Biochemist: The target is a DUF1876 domain-containing protein from Catellatospora: MTALKHWTLNVTIAEQDERRTSAVAVLVDDKGRILQSQATALRAPVDSYVPAVGDELAAGRALTALGWHLQAQAETDLDRSRG

The starting antibody Fv, numbered sequentially along each chain, is: VH: EVQLQQSGAELVKPGASVKLSCTASGFSYKIPGGHWVKQRPEQGLEWIGRIDLENGETKYDPKFQGKATITADTSSNTAYLQLSSLTSEDTAVYYCARGQLPRYWGQGTTLTVSS VL: DIVLTQSQKFMSTSVGDRVSVTCKASQNIYNNLAWYQQKPGQSPKALIYSVSSRYSGVPDRFTGSGSGTDFTLTISNVQSEDLAEYFCQQFDYDLFTFGGGTKLEIK

Modelled complex:
Amino acid sequence: MTALKHWTLNVTIAEQDERRTSAVAVLVDDKGRILQSQATALRAPVDSYVPAVGDELAAGRALTALGWHLQAQAETDLDRSRG
Amino acid sequence: EVQLQQSGAELVKPGASVKLSCTASGFSYKIPGGHWVKQRPEQGLEWIGRIDLENGETKYDPKFQGKATITADTSSNTAYLQLSSLTSEDTAVYYCARGQLPRYWGQGTTLTVSS
Amino acid sequence: DIVLTQSQKFMSTSVGDRVSVTCKASQNIYNNLAWYQQKPGQSPKALIYSVSSRYSGVPDRFTGSGSGTDFTLTISNVQSEDLAEYFCQQFDYDLFTFGGGTKLEIK
């Protein structure tokens, strides 16, 4: 029987003004452990105002940071299993 | 046990280039992040850049753009740092490090740039 | 550009004491902060990731706290082997940077 695990990932985006969009990514694993990250995207004054780009950049950066936190957790969990 | 073994000390003249190496062993799976860090005598740590060992993508601190080139050979589990147009400002200990943040550090390689 | 400032370059303490090393970021870095220890003549050692998570093998007398721009590494029950320089480090999508370091001396 294949063991299946269900994790949830929520991304919340806030378009704070024309220049600033922030995103929070929250991961909850099957044991209730919570991992989160946050990021901001700032529009350069010379760039066109396209809200979807701010949303995509902020969310993407938050998800990337979450991946780094998760892999750091994996690295130390592996060390504990060896020791 | 996880180990990062760096190449030996280098004494080079100004204007030359040098290529430092860092070989990883003891990992049960490949760790994707490969970092290089500079430490001048009695100074702090300066992040030079990183390479993603899975896809070869690099990122550099702007201060090292054009000075440093980071490469890797995944078959030998070795990362490289090439420094060009050496000056006395490049005299330092150079550390390699692995892990996303990173976790594991090499012993350091002393580079001396002297006439 | 994100700058991490460790305002105390040098700190002196005694075995058994509690000491706090501070790190201030020039802008909000959320929880993207790590701490490193470098003992004299040695390479850096990773202590803490994600502000407060200890790596395997790090004694629980090392604790990290803070958020946003203000972060602290606290060493309780200081031991003689804790003589080292301590660096905070931030990471984001584009760049990693280190604080200037804090040298801890044990009397």
């Amino acid at each position: 029987m294949t063991a299946l695990k269900h994790w949830t990932l929520n991304v919340t985006i806030a378009e704070q003004d024309e220049r600033r969009t922030s995103a929070v990514a929250v991961l909850v694993d099957d044991k209730g452990r919570i991992l989160q990250s946050q990021a901001t995207a700032l529009r350069a004054p010379v760039d066109s105002y396209v809200p979807a780009v701010g949303d995509e950049l902020a969310a993407g950066r938050a998800l990337t940071a979450l991946g780094w936190h998760l892999q750091a957790q994996a690295e130390t969990d592996l060390d504990r299993s060896r020791g | 046990e996880v180990q990062l073994q760096q190449s030996g000390a280098e004494l080079v003249k100004p204007g030359a280039s040098v290529k430092l190496s860092c070989t990883a062993s003891g990992f049960s799976y490949k760790i994707p992040g490969g970092h290089w860090v500079k430490q001048r005598p009695e100074q702090g740590l300066e992040w030079i850049g990183r390479i993603d060992l899975e896809n070869g993508e690099t990122k550099y601190d702007p201060k090292f753009q054009g000075k440093a080139t980071i490469t890797a050979d995944t078959s030998s589990n070795t990362a490289y740092l090439q420094l060009s147009s050496l000056t006395s400002e490049d005299t330092a200990v150079y550390y390699c490090a692995r892990g996303q943040l990173p976790r594991y550090w090499g012993q350091g390689t002393t580079l001396t740039v002297s006439s | 550009d994100i700058v991490l400032t460790q305002s105390q370059k040098f700190m002196s303490t005694s075995v058994g004491d509690r000491v706090s090393v501070t790190c201030k970021a020039s802008q909000n870095i959320y929880n993207n902060l790590a701490w490193y220890q470098q003992k004299p003549g040695q390479s850096p050692k990773a202590l803490i990731y994600s502000v407060s998570s200890r790596y395997s093998g790090v004694p629980d007398r090392f604790t990290g706290s803070g958020s946003g721009t203000d972060f602290t590494l606290t060493i309780s029950n200081v031991q003689s082997e804790d003589l080292a320089e301590y660096f905070c480090q931030q990471f984001d999508y584009d760049l990693f940077t280190f604080g200037g370091g804090t040298k801890l001396e044990i009397k």

Structural biologist: All structures and binding effects here are predictions from modelled interfaces, not measurements.

Biochemist: Gain, loss or no change from VH p.Tyr104Trp?

Structural biologist: Essentially no predicted change. This CDR-H3 tyrosine packs against and hydrogen-bonds to target Asp79. Tryptophan rests on target Glu75 instead, while VH Ile31 loses its contact there. The starting design remains the baseline.

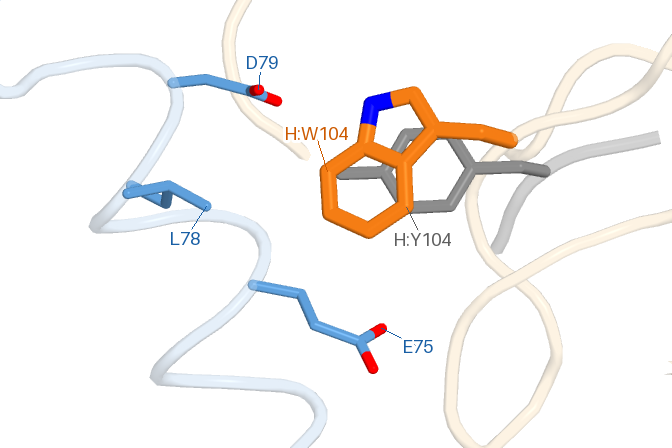
VH p.Tyr104Trp near target Glu75, Leu78 and Asp79, with the old side chain gray, the new one orange and target residues blue. Here and below, any dashes link polar atoms that lie close in one sampled model; the text goes by what most predictions agree on, which may be fewer bonds.

Biochemist: Does VL p.Tyr49Asn make this a weaker binder?

Structural biologist: Yes, predicted weaker. The framework tyrosine covers target Ala72, Gln73 and Thr76 and hydrogen-bonds to Gln73. Asparagine may be too small to cover that helix surface, though the candidate has no reliable pose.

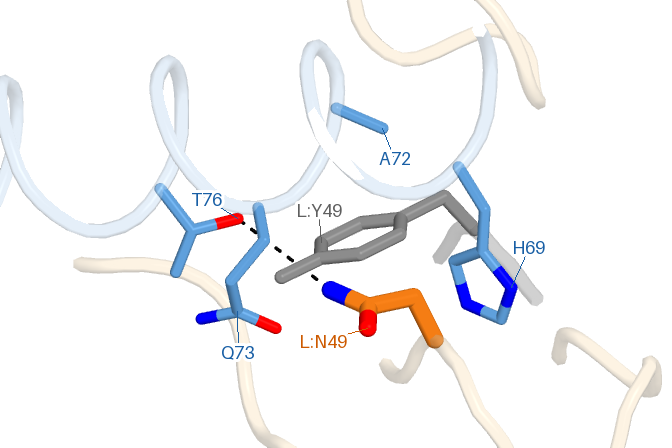
VL p.Tyr49Asn near target His69, Ala72, Gln73 and Thr76.

Biochemist: Does VL p.Phe91Leu make the association less stable?

Structural biologist: Yes, less stable in the model. This CDR-L3 phenylalanine lies against target Trp68 and His69. Those rings plausibly prefer an aromatic partner, but leucine's placement is uncertain.

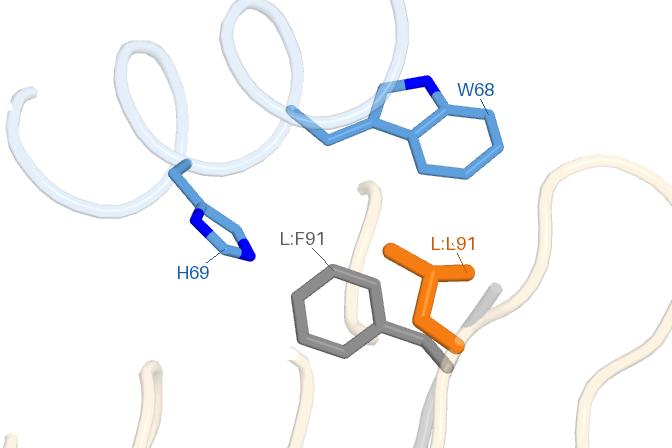
VL p.Phe91Leu near target Trp68 and His69.

Biochemist: Gain or loss from VH p.Tyr104Ser + VL p.Tyr55Phe?

Structural biologist: A predicted loss. VH Tyr104 holds target Asp79, whereas VL Tyr55 in CDR-L2 only grazes target Ala72, Thr76 and Arg80. The new pose is unresolved, and the edits' effects cannot be separated here.

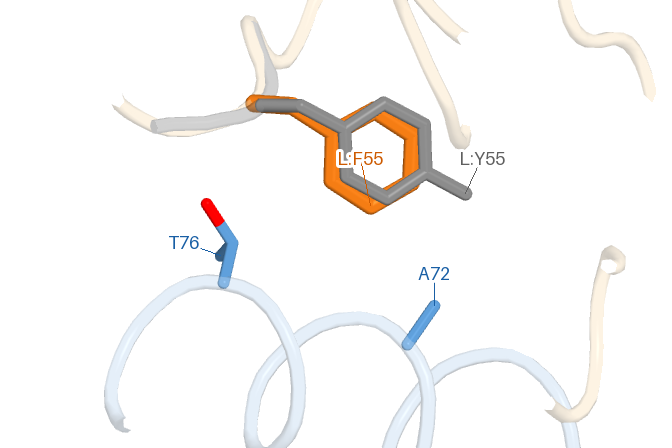
VL p.Tyr55Phe near target Ala72 and Thr76.

Biochemist: Does VH p.Arg103Leu weaken binding?

Structural biologist: No, predicted binding is about unchanged. CDR-H3 trades a salt bridge with target Asp79 for packing on target Glu75. The VH Gly26 backbone bond to target Arg82 and VH Tyr104's packing on Asp79 also go. The positive charge appears dispensable, but the baseline stays.

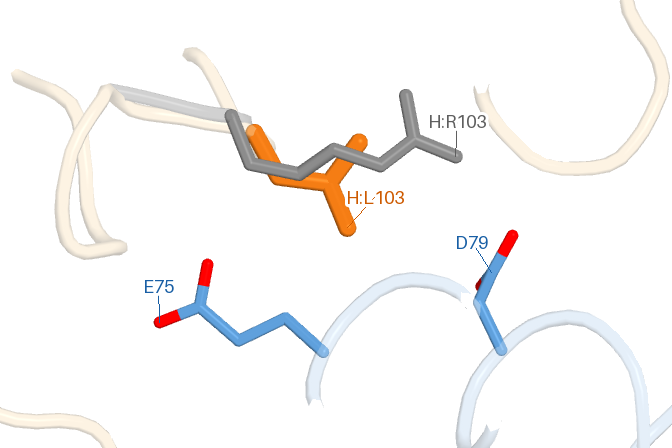
VH p.Arg103Leu near target Glu75 and Asp79.

Biochemist: Does VH p.Arg103His destabilize the association?

Structural biologist: No, the modelled association is more stable. Replacing the salt bridge, histidine packs on target Glu75 and hydrogen-bonds to both Glu75 and Asp79. Combining packing with polar bonds, which leucine cannot do, may outweigh losing VL Tyr49's bond to target Gln73 and VL Tyr93's contact with target Thr64. This becomes the baseline.

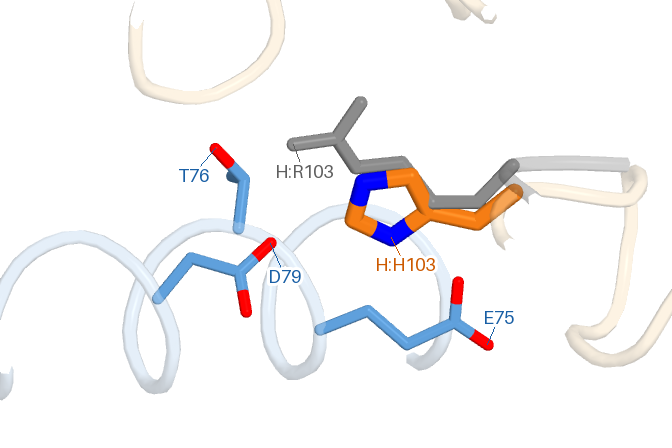
VH p.Arg103His near target Glu75, Thr76 and Asp79.

Biochemist: Gain or loss from VH p.Arg50Phe + p.Gln100Phe?

Structural biologist: A computed loss. Arg50 in CDR-H2 and Gln100 in CDR-H3 both lean on target Trp68. Gln100 also touches target Gln71 and bonds through its backbone to target Glu75. Two rigid rings might crowd this area, but no dependable pose emerges.

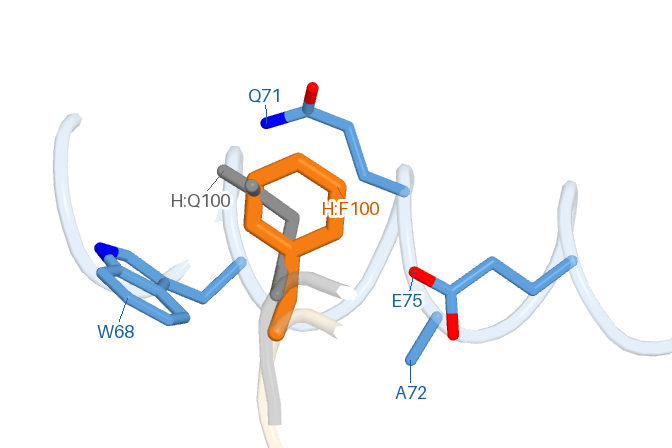
VH p.Gln100Phe near target Trp68, Gln71, Ala72 and Glu75.

Biochemist: Is the binder weaker with VH p.Gly26Arg + VL p.Phe91Leu?

Structural biologist: Yes, predicted far weaker. The CDR-H1 glycine's backbone bonds to target Arg82, and VL Phe91 now covers target Ala65, Trp68 and His69. The leucine was already unfavorable alone, and arginine could add repulsion with Arg82. With the pose uncertain, that remains conjecture.

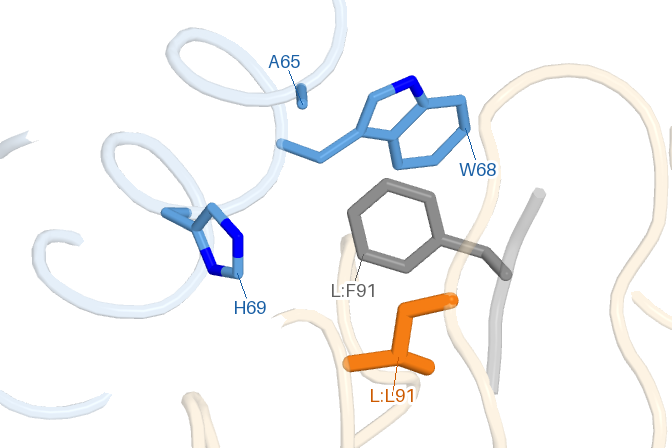
VL p.Phe91Leu, overlaid on the earlier design's pose, near target Ala65, Trp68 and His69.

Biochemist: Does VL p.Ser50Val + p.Tyr93Thr make the complex less stable?

Structural biologist: Yes, much less stable in the prediction. Ser50 in CDR-L2 hydrogen-bonds to target His69, and Tyr93 in CDR-L3 rests on target Arg61. Valine lacks the hydroxyl and threonine the reach, so either could matter. The model cannot place this candidate reliably.

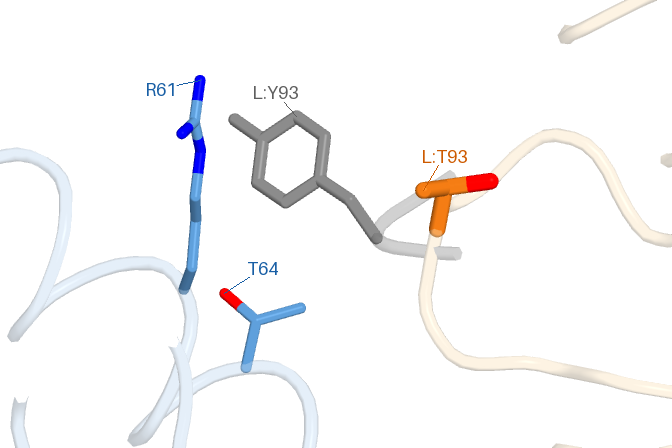
VL p.Tyr93Thr, overlaid on the earlier design's pose, near target Arg61 and Thr64.

Biochemist: Gain or loss from VH p.Gln100Arg + p.Tyr104Asn?

Structural biologist: A large predicted loss. The pair alters CDR-H3 at both its contact with target Trp68 and Gln71 and its hold on target Asp79. Added charge or the missing ring might be responsible, but there is no trustworthy pose to consult.

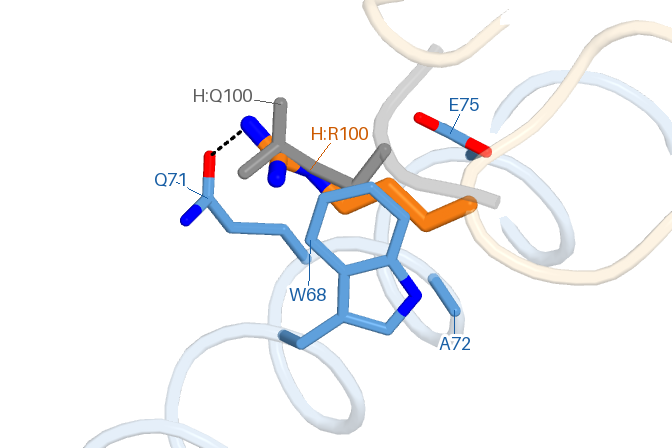
VH p.Gln100Arg near target Trp68, Gln71, Ala72 and Glu75.

Biochemist: Does VL p.Ser56Tyr weaken the binder?

Structural biologist: No, it is predicted stronger. This CDR-L2 position keeps its backbone bond to target Thr76 and packing on Asp79. Tyrosine also reaches target Arg80 and Gly83, hydrogen-bonding to the latter's backbone, and VL Tyr93 regains target Thr64. Covering the helix end probably helps, and this is the new baseline.

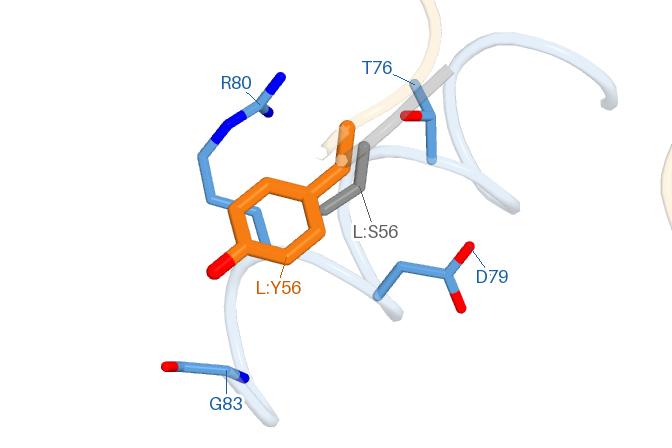
VL p.Ser56Tyr near target Thr76, Asp79, Arg80 and Gly83.

Biochemist: Does VH p.Tyr104Ser alone destabilize the association?

Structural biologist: Yes, computed stability falls. Tyrosine packs on target Glu75 and Asp79, bonding to the former's backbone and to Asp79, while serine makes no lasting contact. Neighboring VH Leu101 and His103 lose interactions too. Since tryptophan is tolerated, a large ring seems more important than a hydroxyl.

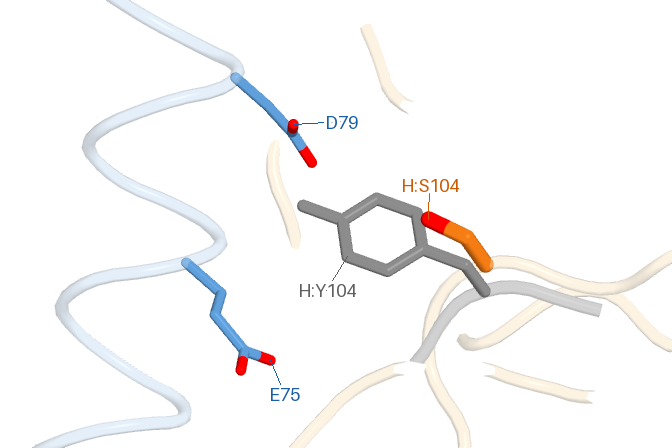
VH p.Tyr104Ser near target Glu75 and Asp79.

Biochemist: Gain or loss from VH p.Gly33Phe + p.Gln100Ala?

Structural biologist: A predicted gain, and the pair joins the baseline. Glycine in CDR-H1 has no steady contact, whereas phenylalanine reaches target Trp68. Alanine preserves glutamine's packing on target Trp68 and Gln71 and the backbone bond to Glu75. It may make room for the ring, but neither edit can be credited alone.

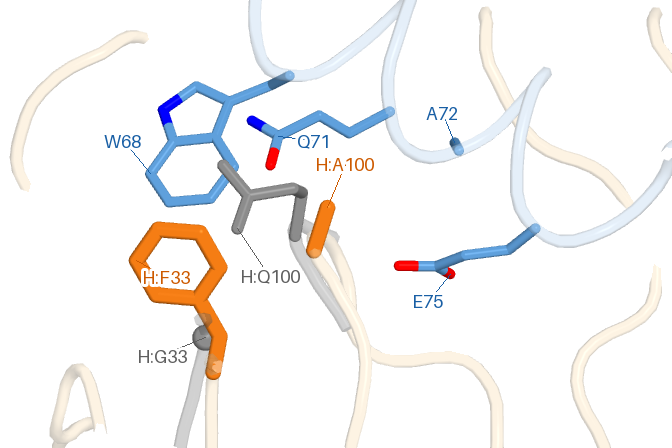
VH p.Gly33Phe + p.Gln100Ala near target Trp68, Gln71, Ala72 and Glu75.

Biochemist: Does VH p.Gly99Met make it a weaker binder?

Structural biologist: Yes, far weaker in the model. Glycine only brushes target Glu75. Methionine packs there, while VH Ile31 loses that contact and VL Tyr93 gains a backbone bond to target Trp68. These swaps hardly explain the drop; perhaps CDR-H3 needs glycine's small size or flexibility.

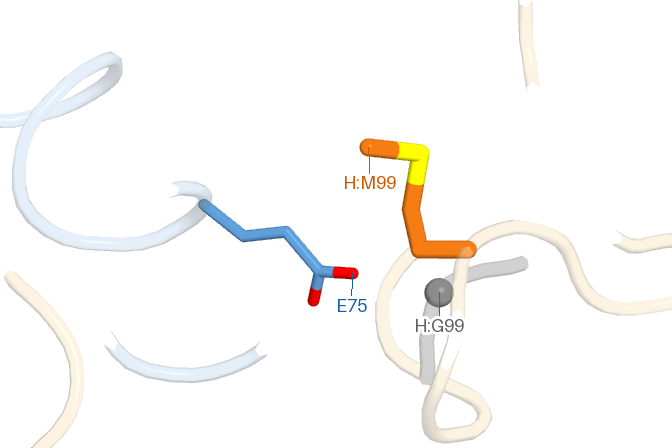
VH p.Gly99Met near target Glu75.

Biochemist: Does VH p.Phe33Trp + VL p.Leu33Phe make the association less stable?

Structural biologist: No, it is predicted more stable, and both enter the baseline. Tryptophan keeps the packing on target Trp68 and adds a hydrogen bond to Gln71, which phenylalanine cannot donate. VL position 33, in CDR-L1, has no steady target contact either way, though it could contribute indirectly.

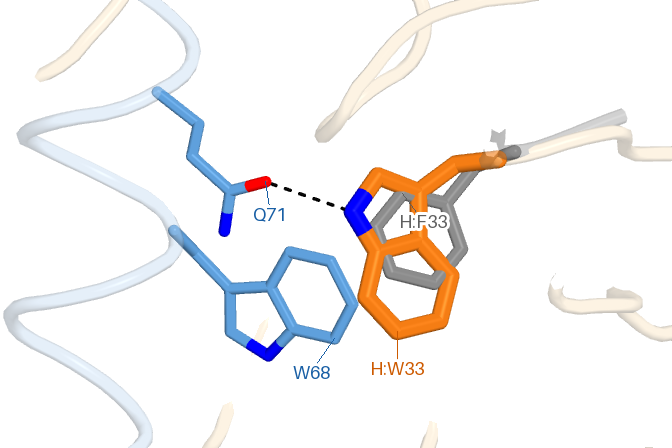
VH p.Phe33Trp near target Trp68 and Gln71.

Biochemist: Gain or loss from VL p.Tyr55Gln?

Structural biologist: A large computed loss. Tyrosine now packs on target Thr76, and glutamine substitutes a hydrogen bond. VH His103's packing shifts from target Glu75 to Asp79, and VL Tyr93 leaves target Arg61 for Trp68. The ring may therefore support the wider interface.

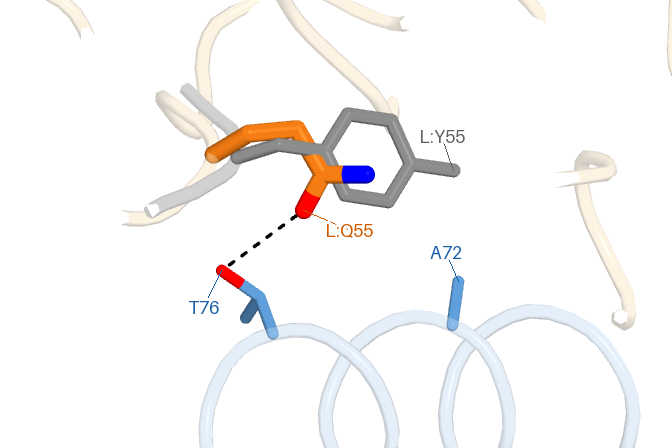
VL p.Tyr55Gln near target Ala72 and Thr76.

Biochemist: Does VH p.Gly26Gln + VL p.Asn31Gln weaken binding?

Structural biologist: Yes, predicted binding weakens. VH position 26 loses only a glancing contact with target Arg82. In CDR-L1, asparagine hydrogen-bonds to target His69 and the Gln36 backbone, while glutamine merely skims both. The extra methylene probably misplaces the amide, although the VH edit may share the cost.

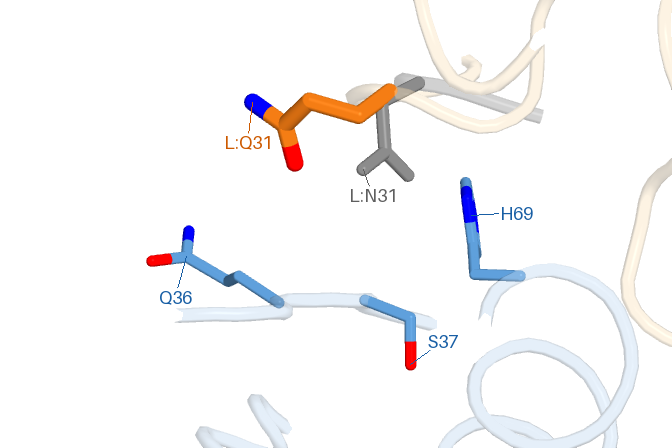
VL p.Asn31Gln near target Gln36, Ser37 and His69.

Biochemist: On this baseline, does VL p.Phe91Leu destabilize the complex?

Structural biologist: Yes, modelled stability drops. Leucine keeps target Trp68 but loses His69, and VL Tyr93 exchanges its hydrogen bond to target Arg61 for a backbone bond to Trp68. Spanning both target rings seems to need phenylalanine's broad face.

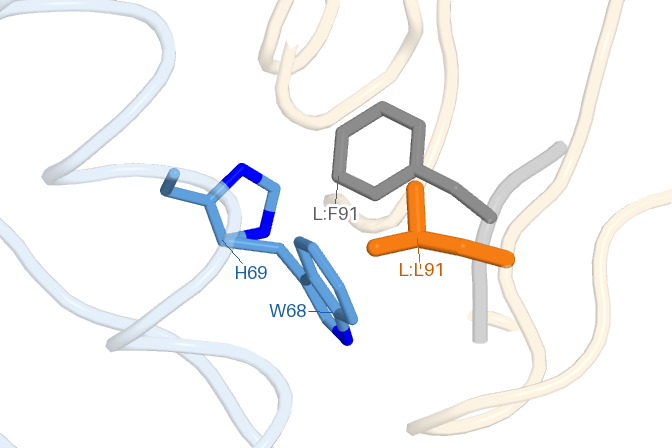
VL p.Phe91Leu near target Trp68 and His69.

Biochemist: Which design is best overall?

Structural biologist: The one carrying VH p.Gly33Trp + p.Gln100Ala + p.Arg103His and VL p.Leu33Phe + p.Ser56Tyr. It has a confident modelled interface and is predicted to bind far better than the start: VH: EVQLQQSGAELVKPGASVKLSCTASGFSYKIPWGHWVKQRPEQGLEWIGRIDLENGETKYDPKFQGKATITADTSSNTAYLQLSSLTSEDTAVYYCARGALPHYWGQGTTLTVSS VL: DIVLTQSQKFMSTSVGDRVSVTCKASQNIYNNFAWYQQKPGQSPKALIYSVSSRYYGVPDRFTGSGSGTDFTLTISNVQSEDLAEYFCQQFDYDLFTFGGGTKLEIK

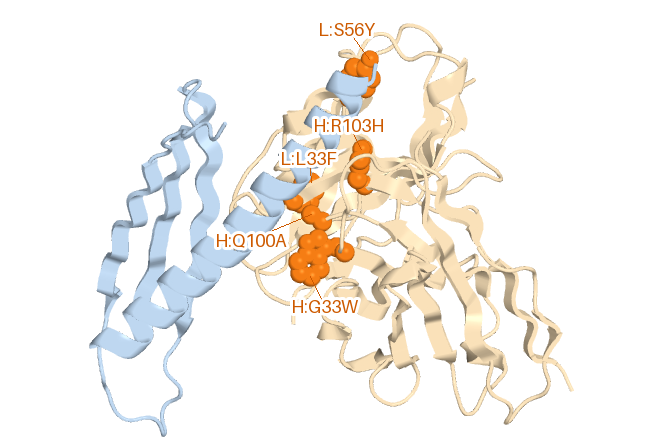
The whole final complex, with the target pale blue, the binder pale orange and side chains differing from the start as orange spheres.

Biochemist: What does this target want from a binder?

Structural biologist: The predictions favor aromatic cover along its helix: VH Trp33 and VL Phe91 around target Trp68, VL Tyr49 and Tyr55 at target Thr76, and VL Tyr56 at the helix end. Target Glu75 and Asp79 suit histidine at VH 103 and a large ring at VH 104, with no salt bridge required. Target His69 appears to favor short polar partners such as VL Asn31 and Ser50, though their edits come only in pairs.

The models also favor glycine at VH 99 and accommodate alanine at VH 100 alongside a ring at VH 33. They argue against bulk at VH 99, shrinking the contacting aromatics, or trading ring packing for a lone hydrogen bond.